Student: The target is colipase-like protein 2 from Jaculus jaculus.

Target sequence: NIGDRCSHHTECLSACCLLDLDRRGAFCSSKAGRGMSCLPQTRAAINFICPCRMGLTCTSKDMICPRRCHLI

Starting binder: SKKRAQEILDVLDRAIELFKVKPNLSRSKVEFVFDVVLDKIKGSKKLYKKMERIKKRVLSSKDPSKEAHLAFIKAFKDFKKEN

This is the structural model for those sequences.
Amino acid sequence: NIGDRCSHHTECLSACCLLDLDRRGAFCSSKAGRGMSCLPQTRAAINFICPCRMGLTCTSKDMICPRRCHLI
Amino acid sequence: SKKRAQEILDVLDRAIELFKVKPNLSRSKVEFVFDVVLDKIKGSKKLYKKMERIKKRVLSSKDPSKEAHLAFIKAFKDFKKEN
């Protein structure tokens, strides 16, 4: 159901309901892969940035750099 | 409550990260981000009013994207200090 409109990450097979600034809505999207920008999953219904897929950790090297997915 | 305060910090952190990843957002996209954040914090009346004033100031600025990024960072720091 990638690309389907959503209002909660639990509606998505990917478990990411991602905010789309261009379409002004939220849509099911893939979790972040290695090297991709990310945020950890909270209980929030809609993601601003998707969490990392399994096996990856979402960290940044400093407060300025975007968080990215790294191998655990 | 501690749980409510953490939820607010999480929303602000999410907005900050969005501006790191997507710099140079148009005025209309910056407005949309503020509206999403305001909806999520509307239960905190004091913070809501503060963020509404910040939204107006940021949207009136020459570089709304940069000003929004800085404003969310400051809001996060201020809220964390108070809670």

Tutor: Every structure here, and every gain, loss or tie, is a computed estimate rather than a measurement.

Student: Following p.Glu17Val in the binder's first helix, how does binding compare with the start?

Tutor: It is predicted to be far worse. Glu17 forms a salt bridge with target Arg67, hydrogen-bonds to its backbone and rests against it, Leu39 and Ile49. Short, uncharged valine keeps only Leu39. Binder Asp13 also loses its bridge to Arg67, and binder Lys20 leaves target Ile64 and Pro66.

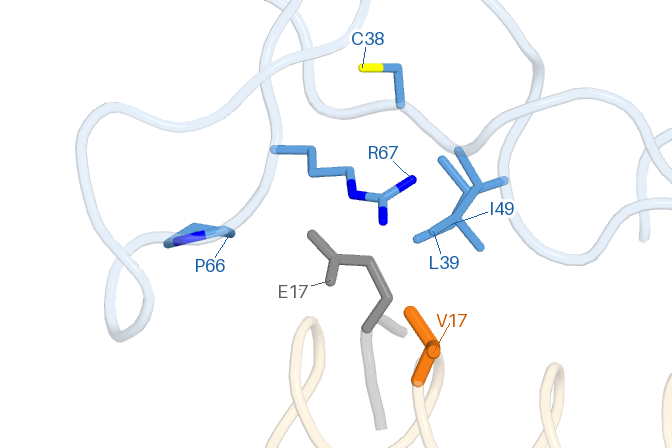
p.Glu17Val near target Leu39, Ile49 and Arg67, with the old side chain gray, the new one orange and the target blue. Each close-up shows one of several predicted models, with close polar atoms joined by dashes; a bond that most other predictions lack is treated as absent in the text.

Student: Does p.Phe32Tyr, in the second helix, improve, impair or maintain binding?

Tutor: It likely improves it. The ring still lies against target Leu19, Leu21 and Arg24, and tyrosine adds hydrogen bonding to the backbone of Arg24 and Gly25. Its hydroxyl probably supplies a polar anchor at no cost in packing. This mutant becomes the baseline.

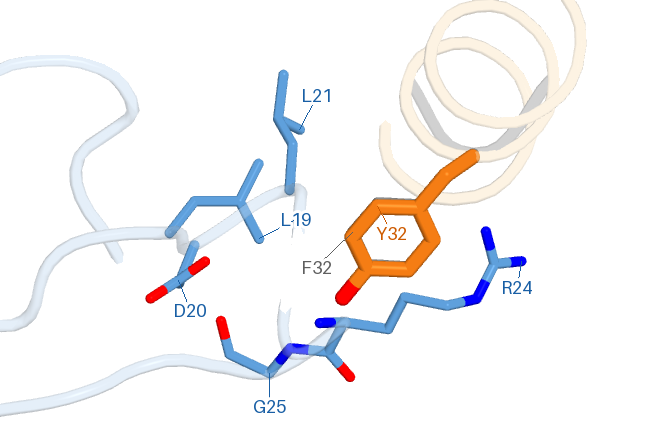
p.Phe32Tyr beside target Leu19, Leu21, Arg24 and Gly25.

Student: Is p.Tyr32Trp a gain or a loss?

Tutor: A large predicted loss. Tryptophan extends the packing to target Asp20 and Gly25 but gives up tyrosine's hydrogen bonds. Neighboring contacts shift too, with binder Val33 leaving target Leu21 and binder Val37 leaving target Phe48. The bigger ring may unseat the helix.

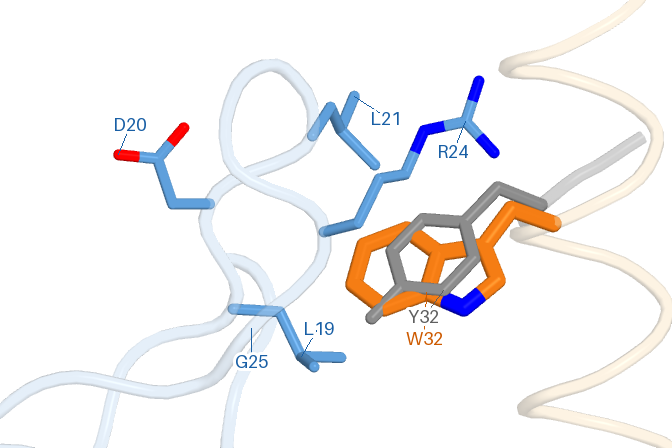
p.Tyr32Trp among target Leu19, Asp20, Leu21, Arg24 and Gly25.

Student: Should p.Tyr32Lys be considered a downgrade?

Tutor: Yes, a predicted downgrade. Lysine hydrogen-bonds to the target backbone at Asp20, Leu21 and Arg23, but of tyrosine's packing partners it keeps only Leu21. Binder Ser28 also loses its hydrogen bond to target Arg24. Polar contacts apparently cannot replace a well-fitted ring.

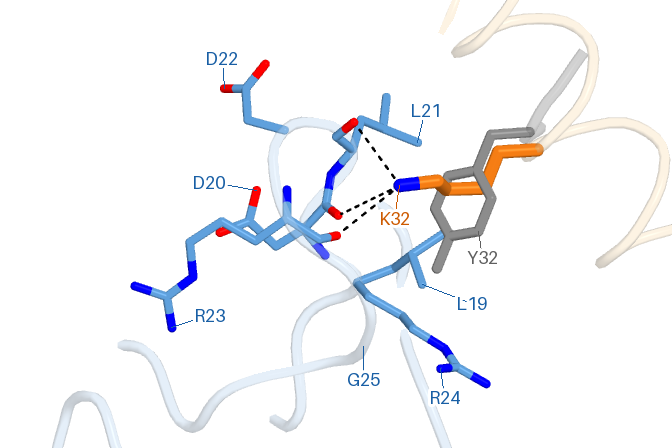
p.Tyr32Lys with the target stretch from Leu19 to Gly25.

Student: How does p.Lys20Trp compare with the baseline?

Tutor: Its modelled binding is far worse. This first-helix lysine hydrogen-bonds to the backbone of target Met63 and lies along Ile64 and Pro66. Tryptophan adds Cys65 but drops that bond, and binder Glu17 loses its salt bridge to target Arg67. The extra bulk seems to disrupt the polar contacts.

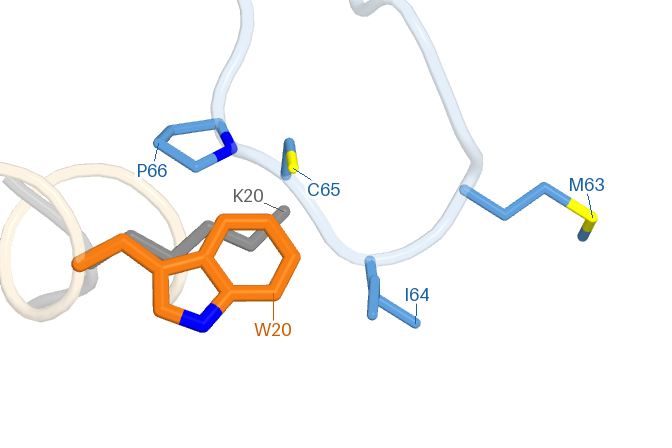
p.Lys20Trp beside target Met63, Ile64, Cys65 and Pro66.

Student: What is your estimate for p.Glu17Tyr?

Tutor: It likely impairs binding severely. Tyrosine retains target Leu39, Ile49 and the hydrogen bond to Arg67's backbone, but cannot form the salt bridge. Binder Asp13 and Lys20 lose the same contacts as with valine, which suggests that glutamate's charge holds this region together.

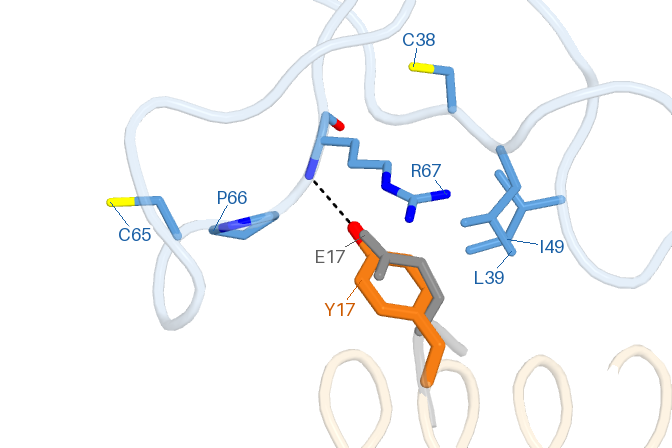
p.Glu17Tyr near target Leu39, Ile49 and Arg67.

Student: Does p.Ala15Arg come out as a gain or a loss?

Tutor: A heavy loss, as predicted. Ala15, in the first helix, only grazes target Phe48. Arginine presses against it, but binder Glu17, Lys20 and Tyr32 each lose some contact with the target. Making room for the long side chain may displace both helices.

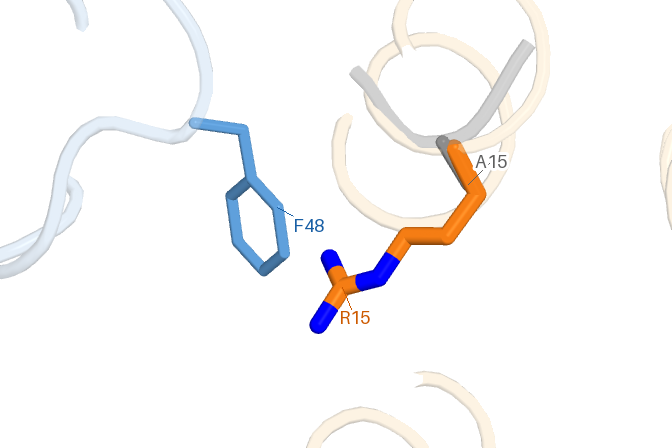
p.Ala15Arg next to target Phe48.

Student: Is p.Leu18Phe a downgrade?

Tutor: Yes, a large one in the predictions. Leu18 sits against target Phe48, and phenylalanine reaches Leu21 and Ile49 as well, while binder Arg14 loses Phe48. The added contacts don't explain the result, though crowding is possible.

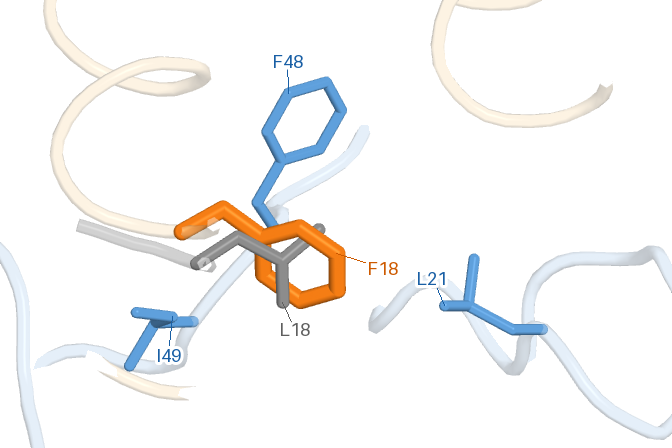
p.Leu18Phe among target Leu21, Phe48 and Ile49.

Student: How does the binder fare after p.Lys40Gln?

Tutor: It is expected to bind better. Lys40, in the second helix, merely brushes target Phe48, and glutamine brushes Ile46 and Phe48. Such faint contacts explain little, although a neutral side chain may suit this hydrophobic edge better than a charged one. The swap joins Tyr32 in the baseline.

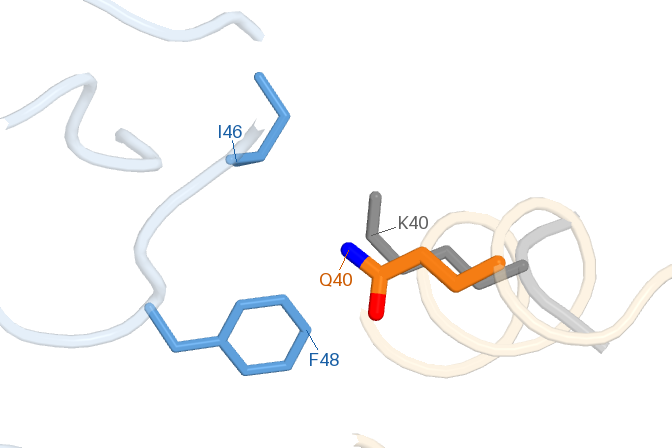
p.Lys40Gln near target Ile46 and Phe48.

Student: Does p.Lys46Arg improve, impair or maintain binding?

Tutor: It likely maintains it. The position is in the binder's third helix, where neither side chain touches the target consistently, and the charge is unchanged. The baseline keeps lysine.

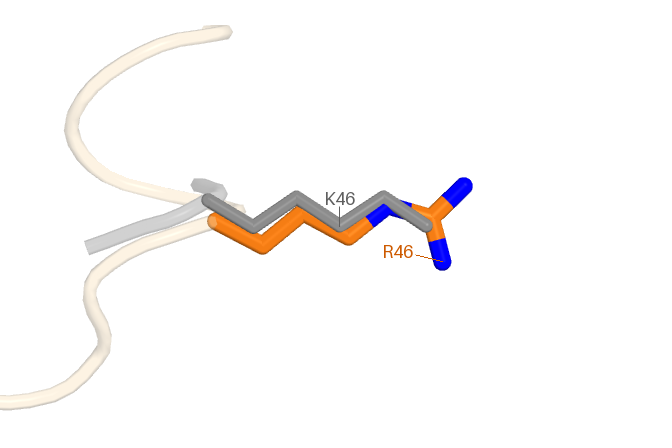
p.Lys46Arg, with no target residue close enough to draw.

Student: Would you call p.Arg14Asp a gain or a loss?

Tutor: A predicted gain. Aspartate keeps this first-helix position against target Leu39 and Phe48 but loses arginine's hydrogen bond to Thr42. The contacts don't account for the improvement. Reversing the charge may help near a target loop that carries Arg43, though no new salt bridge appears. Asp14 is carried forward.

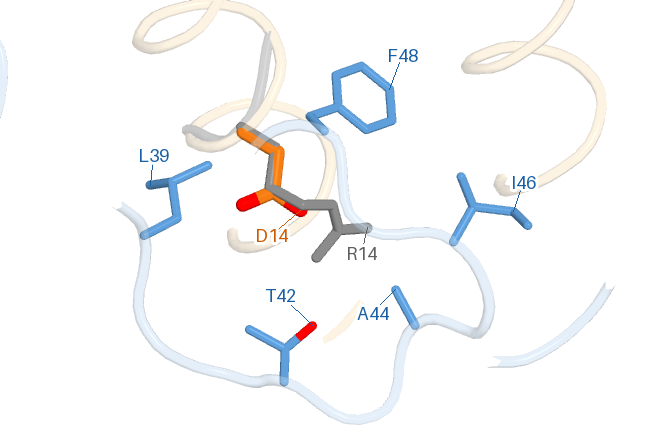
p.Arg14Asp near target Leu39, Thr42 and Phe48.

Student: Is p.Glu17Trp a downgrade from that baseline?

Tutor: Yes, computed binding is worse. Tryptophan lies against target Leu39, Cys65 and Pro66, abandoning Ile49 and Arg67. Binder Asp13 again loses its salt bridge, and binder Lys20 its bond to target Met63. Hydrophobic surface seems a poor substitute for charge pairing here.

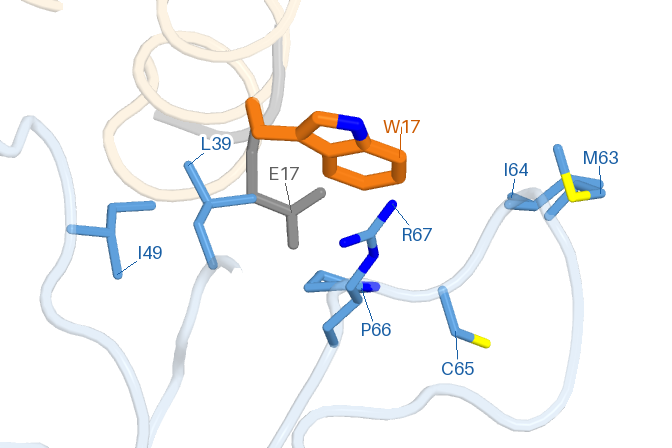
p.Glu17Trp near target Leu39, Cys65, Pro66 and Arg67.

Student: How does p.Ser28Thr compare?

Tutor: It is predicted to bind comparably. This second-helix residue hydrogen-bonds to target Arg24 through its own backbone, so an added methyl group can leave the bond intact. Serine stays.

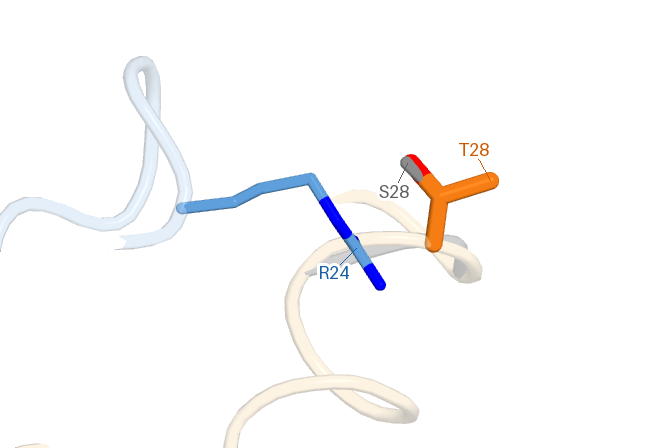
p.Ser28Thr beside target Arg24.

Student: What do you expect from p.Val37Ser?

Tutor: It likely impairs binding. Binder Val37 nestles against target Phe48, which the smaller, polar serine hardly reaches. Contacts rearrange along the first helix, including a new salt bridge from binder Asp10 to target Arg43, but apparently do not make up for the lost hydrophobic fit.

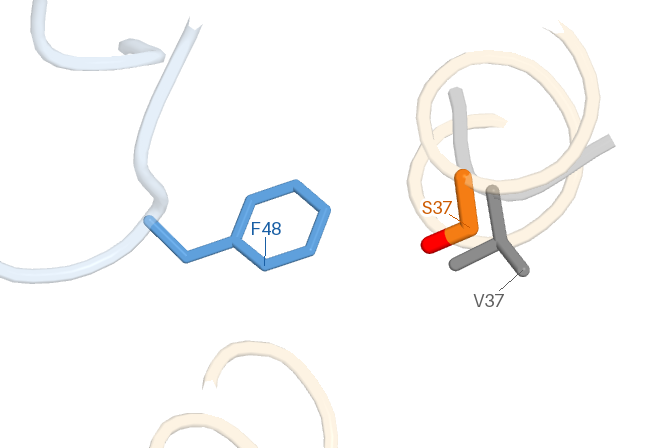
p.Val37Ser next to target Phe48.

Student: And is p.Val37Phe a gain or a loss?

Tutor: A large computed loss. Despite its size, phenylalanine also makes only glancing contact with target Phe48, while binder Ala15 gains contact there. Together with serine, this suggests the site needs valine's compact shape as well as its hydrophobicity.

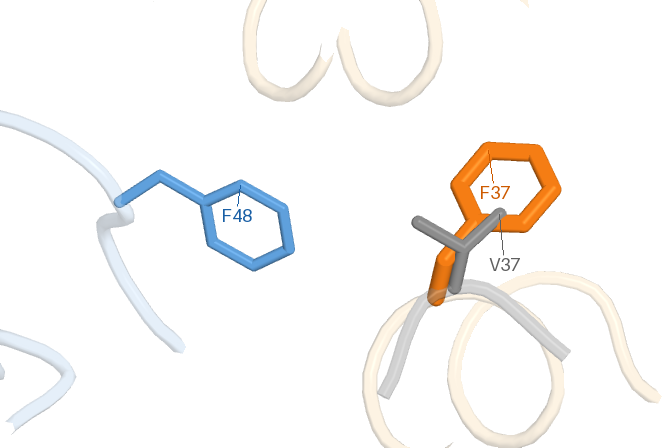
p.Val37Phe next to target Phe48.

Student: With Gln40 and Asp14 now present, is p.Glu17Tyr a downgrade?

Tutor: Yes, again a steep predicted one. This time tyrosine keeps all of glutamate's packing and the backbone hydrogen bond, and some contacts form elsewhere. Yet the salt bridges to target Arg67 vanish, and binder Lys20 leaves target Ile64 and Pro66. Charge again looks like the missing ingredient.

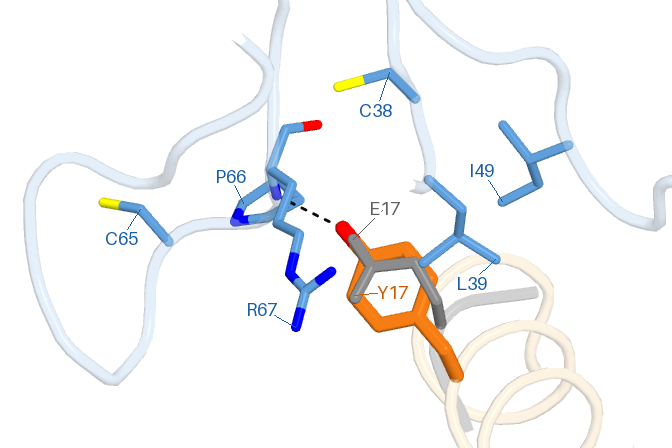
p.Glu17Tyr on the later baseline, near target Leu39, Ile49 and Arg67.

Student: Following p.Leu18Val, how does binding compare?

Tutor: It is modelled as about the same. Valine still meets target Phe48, although binder Val21 loses touch with target Ile49. The position seems to tolerate a smaller aliphatic side chain better than an aromatic ring. Leucine remains.

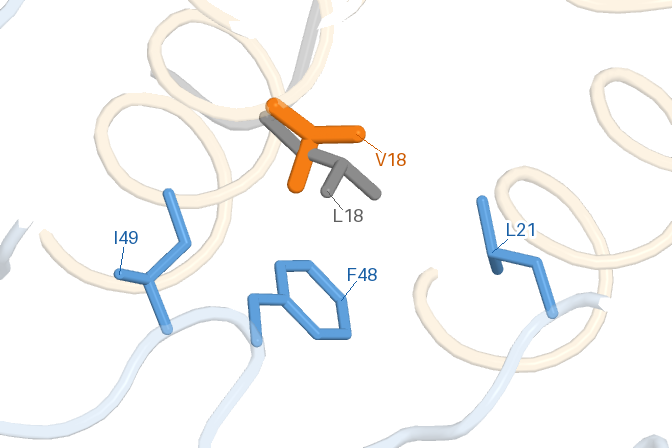
p.Leu18Val among target Leu21, Phe48 and Ile49.

Student: Does p.Val33Ile improve, impair or maintain binding?

Tutor: It likely maintains it. Both branched side chains rest on target Leu21 from the second helix, and the extra carbon finds no new partner. Valine is retained.

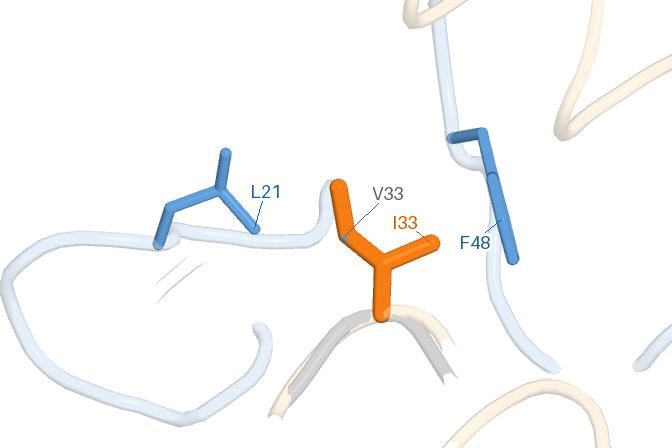
p.Val33Ile near target Leu21 and Phe48.

Student: Which design is best overall?

Tutor: The one combining p.Phe32Tyr, p.Lys40Gln and p.Arg14Asp. Its predicted binding is far better than the start's, and its interface is modelled with confidence.

Final binder: SKKRAQEILDVLDDAIELFKVKPNLSRSKVEYVFDVVLDQIKGSKKLYKKMERIKKRVLSSKDPSKEAHLAFIKAFKDFKKEN

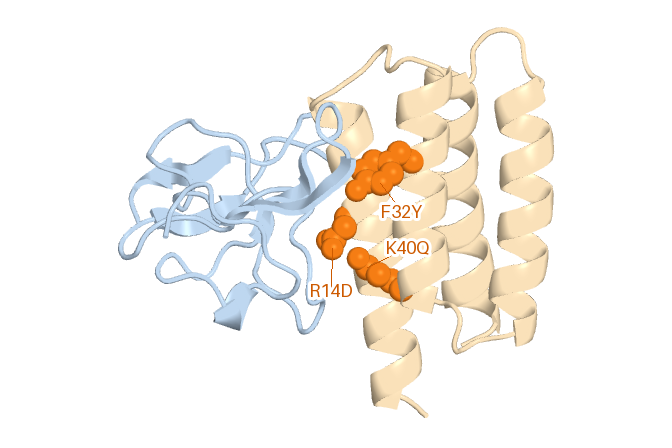
The final complex, with the target pale blue, the binder pale orange and the side chains that differ from the start as orange spheres.

Student: What does this target want from a binder?

Tutor: The predictions favor two helices with a snug hydrophobic center and polar anchors on either side. On the first helix, binder Glu17 and Asp13 pair with target Arg67, while slender Lys20 reaches the backbone of target Met63. On the second, binder Tyr32 combines a ring against target Leu19, Leu21 and Arg24 with hydrogen bonding to the target backbone, and binder Lys29 pairs with target Asp22.

Between them, modest aliphatic side chains are favored: binder Leu18, Val36 and Val37 around target Phe48, and valine or isoleucine at binder position 33 against target Leu21. Toward the Phe48 edge, aspartate at binder position 14 and glutamine at 40 do better than the original positive residues.

The predictions argue against removing the charge at binder position 17, replacing Tyr32 with tryptophan or lysine, putting serine at 37, or adding bulk at 15, 18, 20 or 37. Touching more of the target is no advantage when the fit or the polar anchors suffer.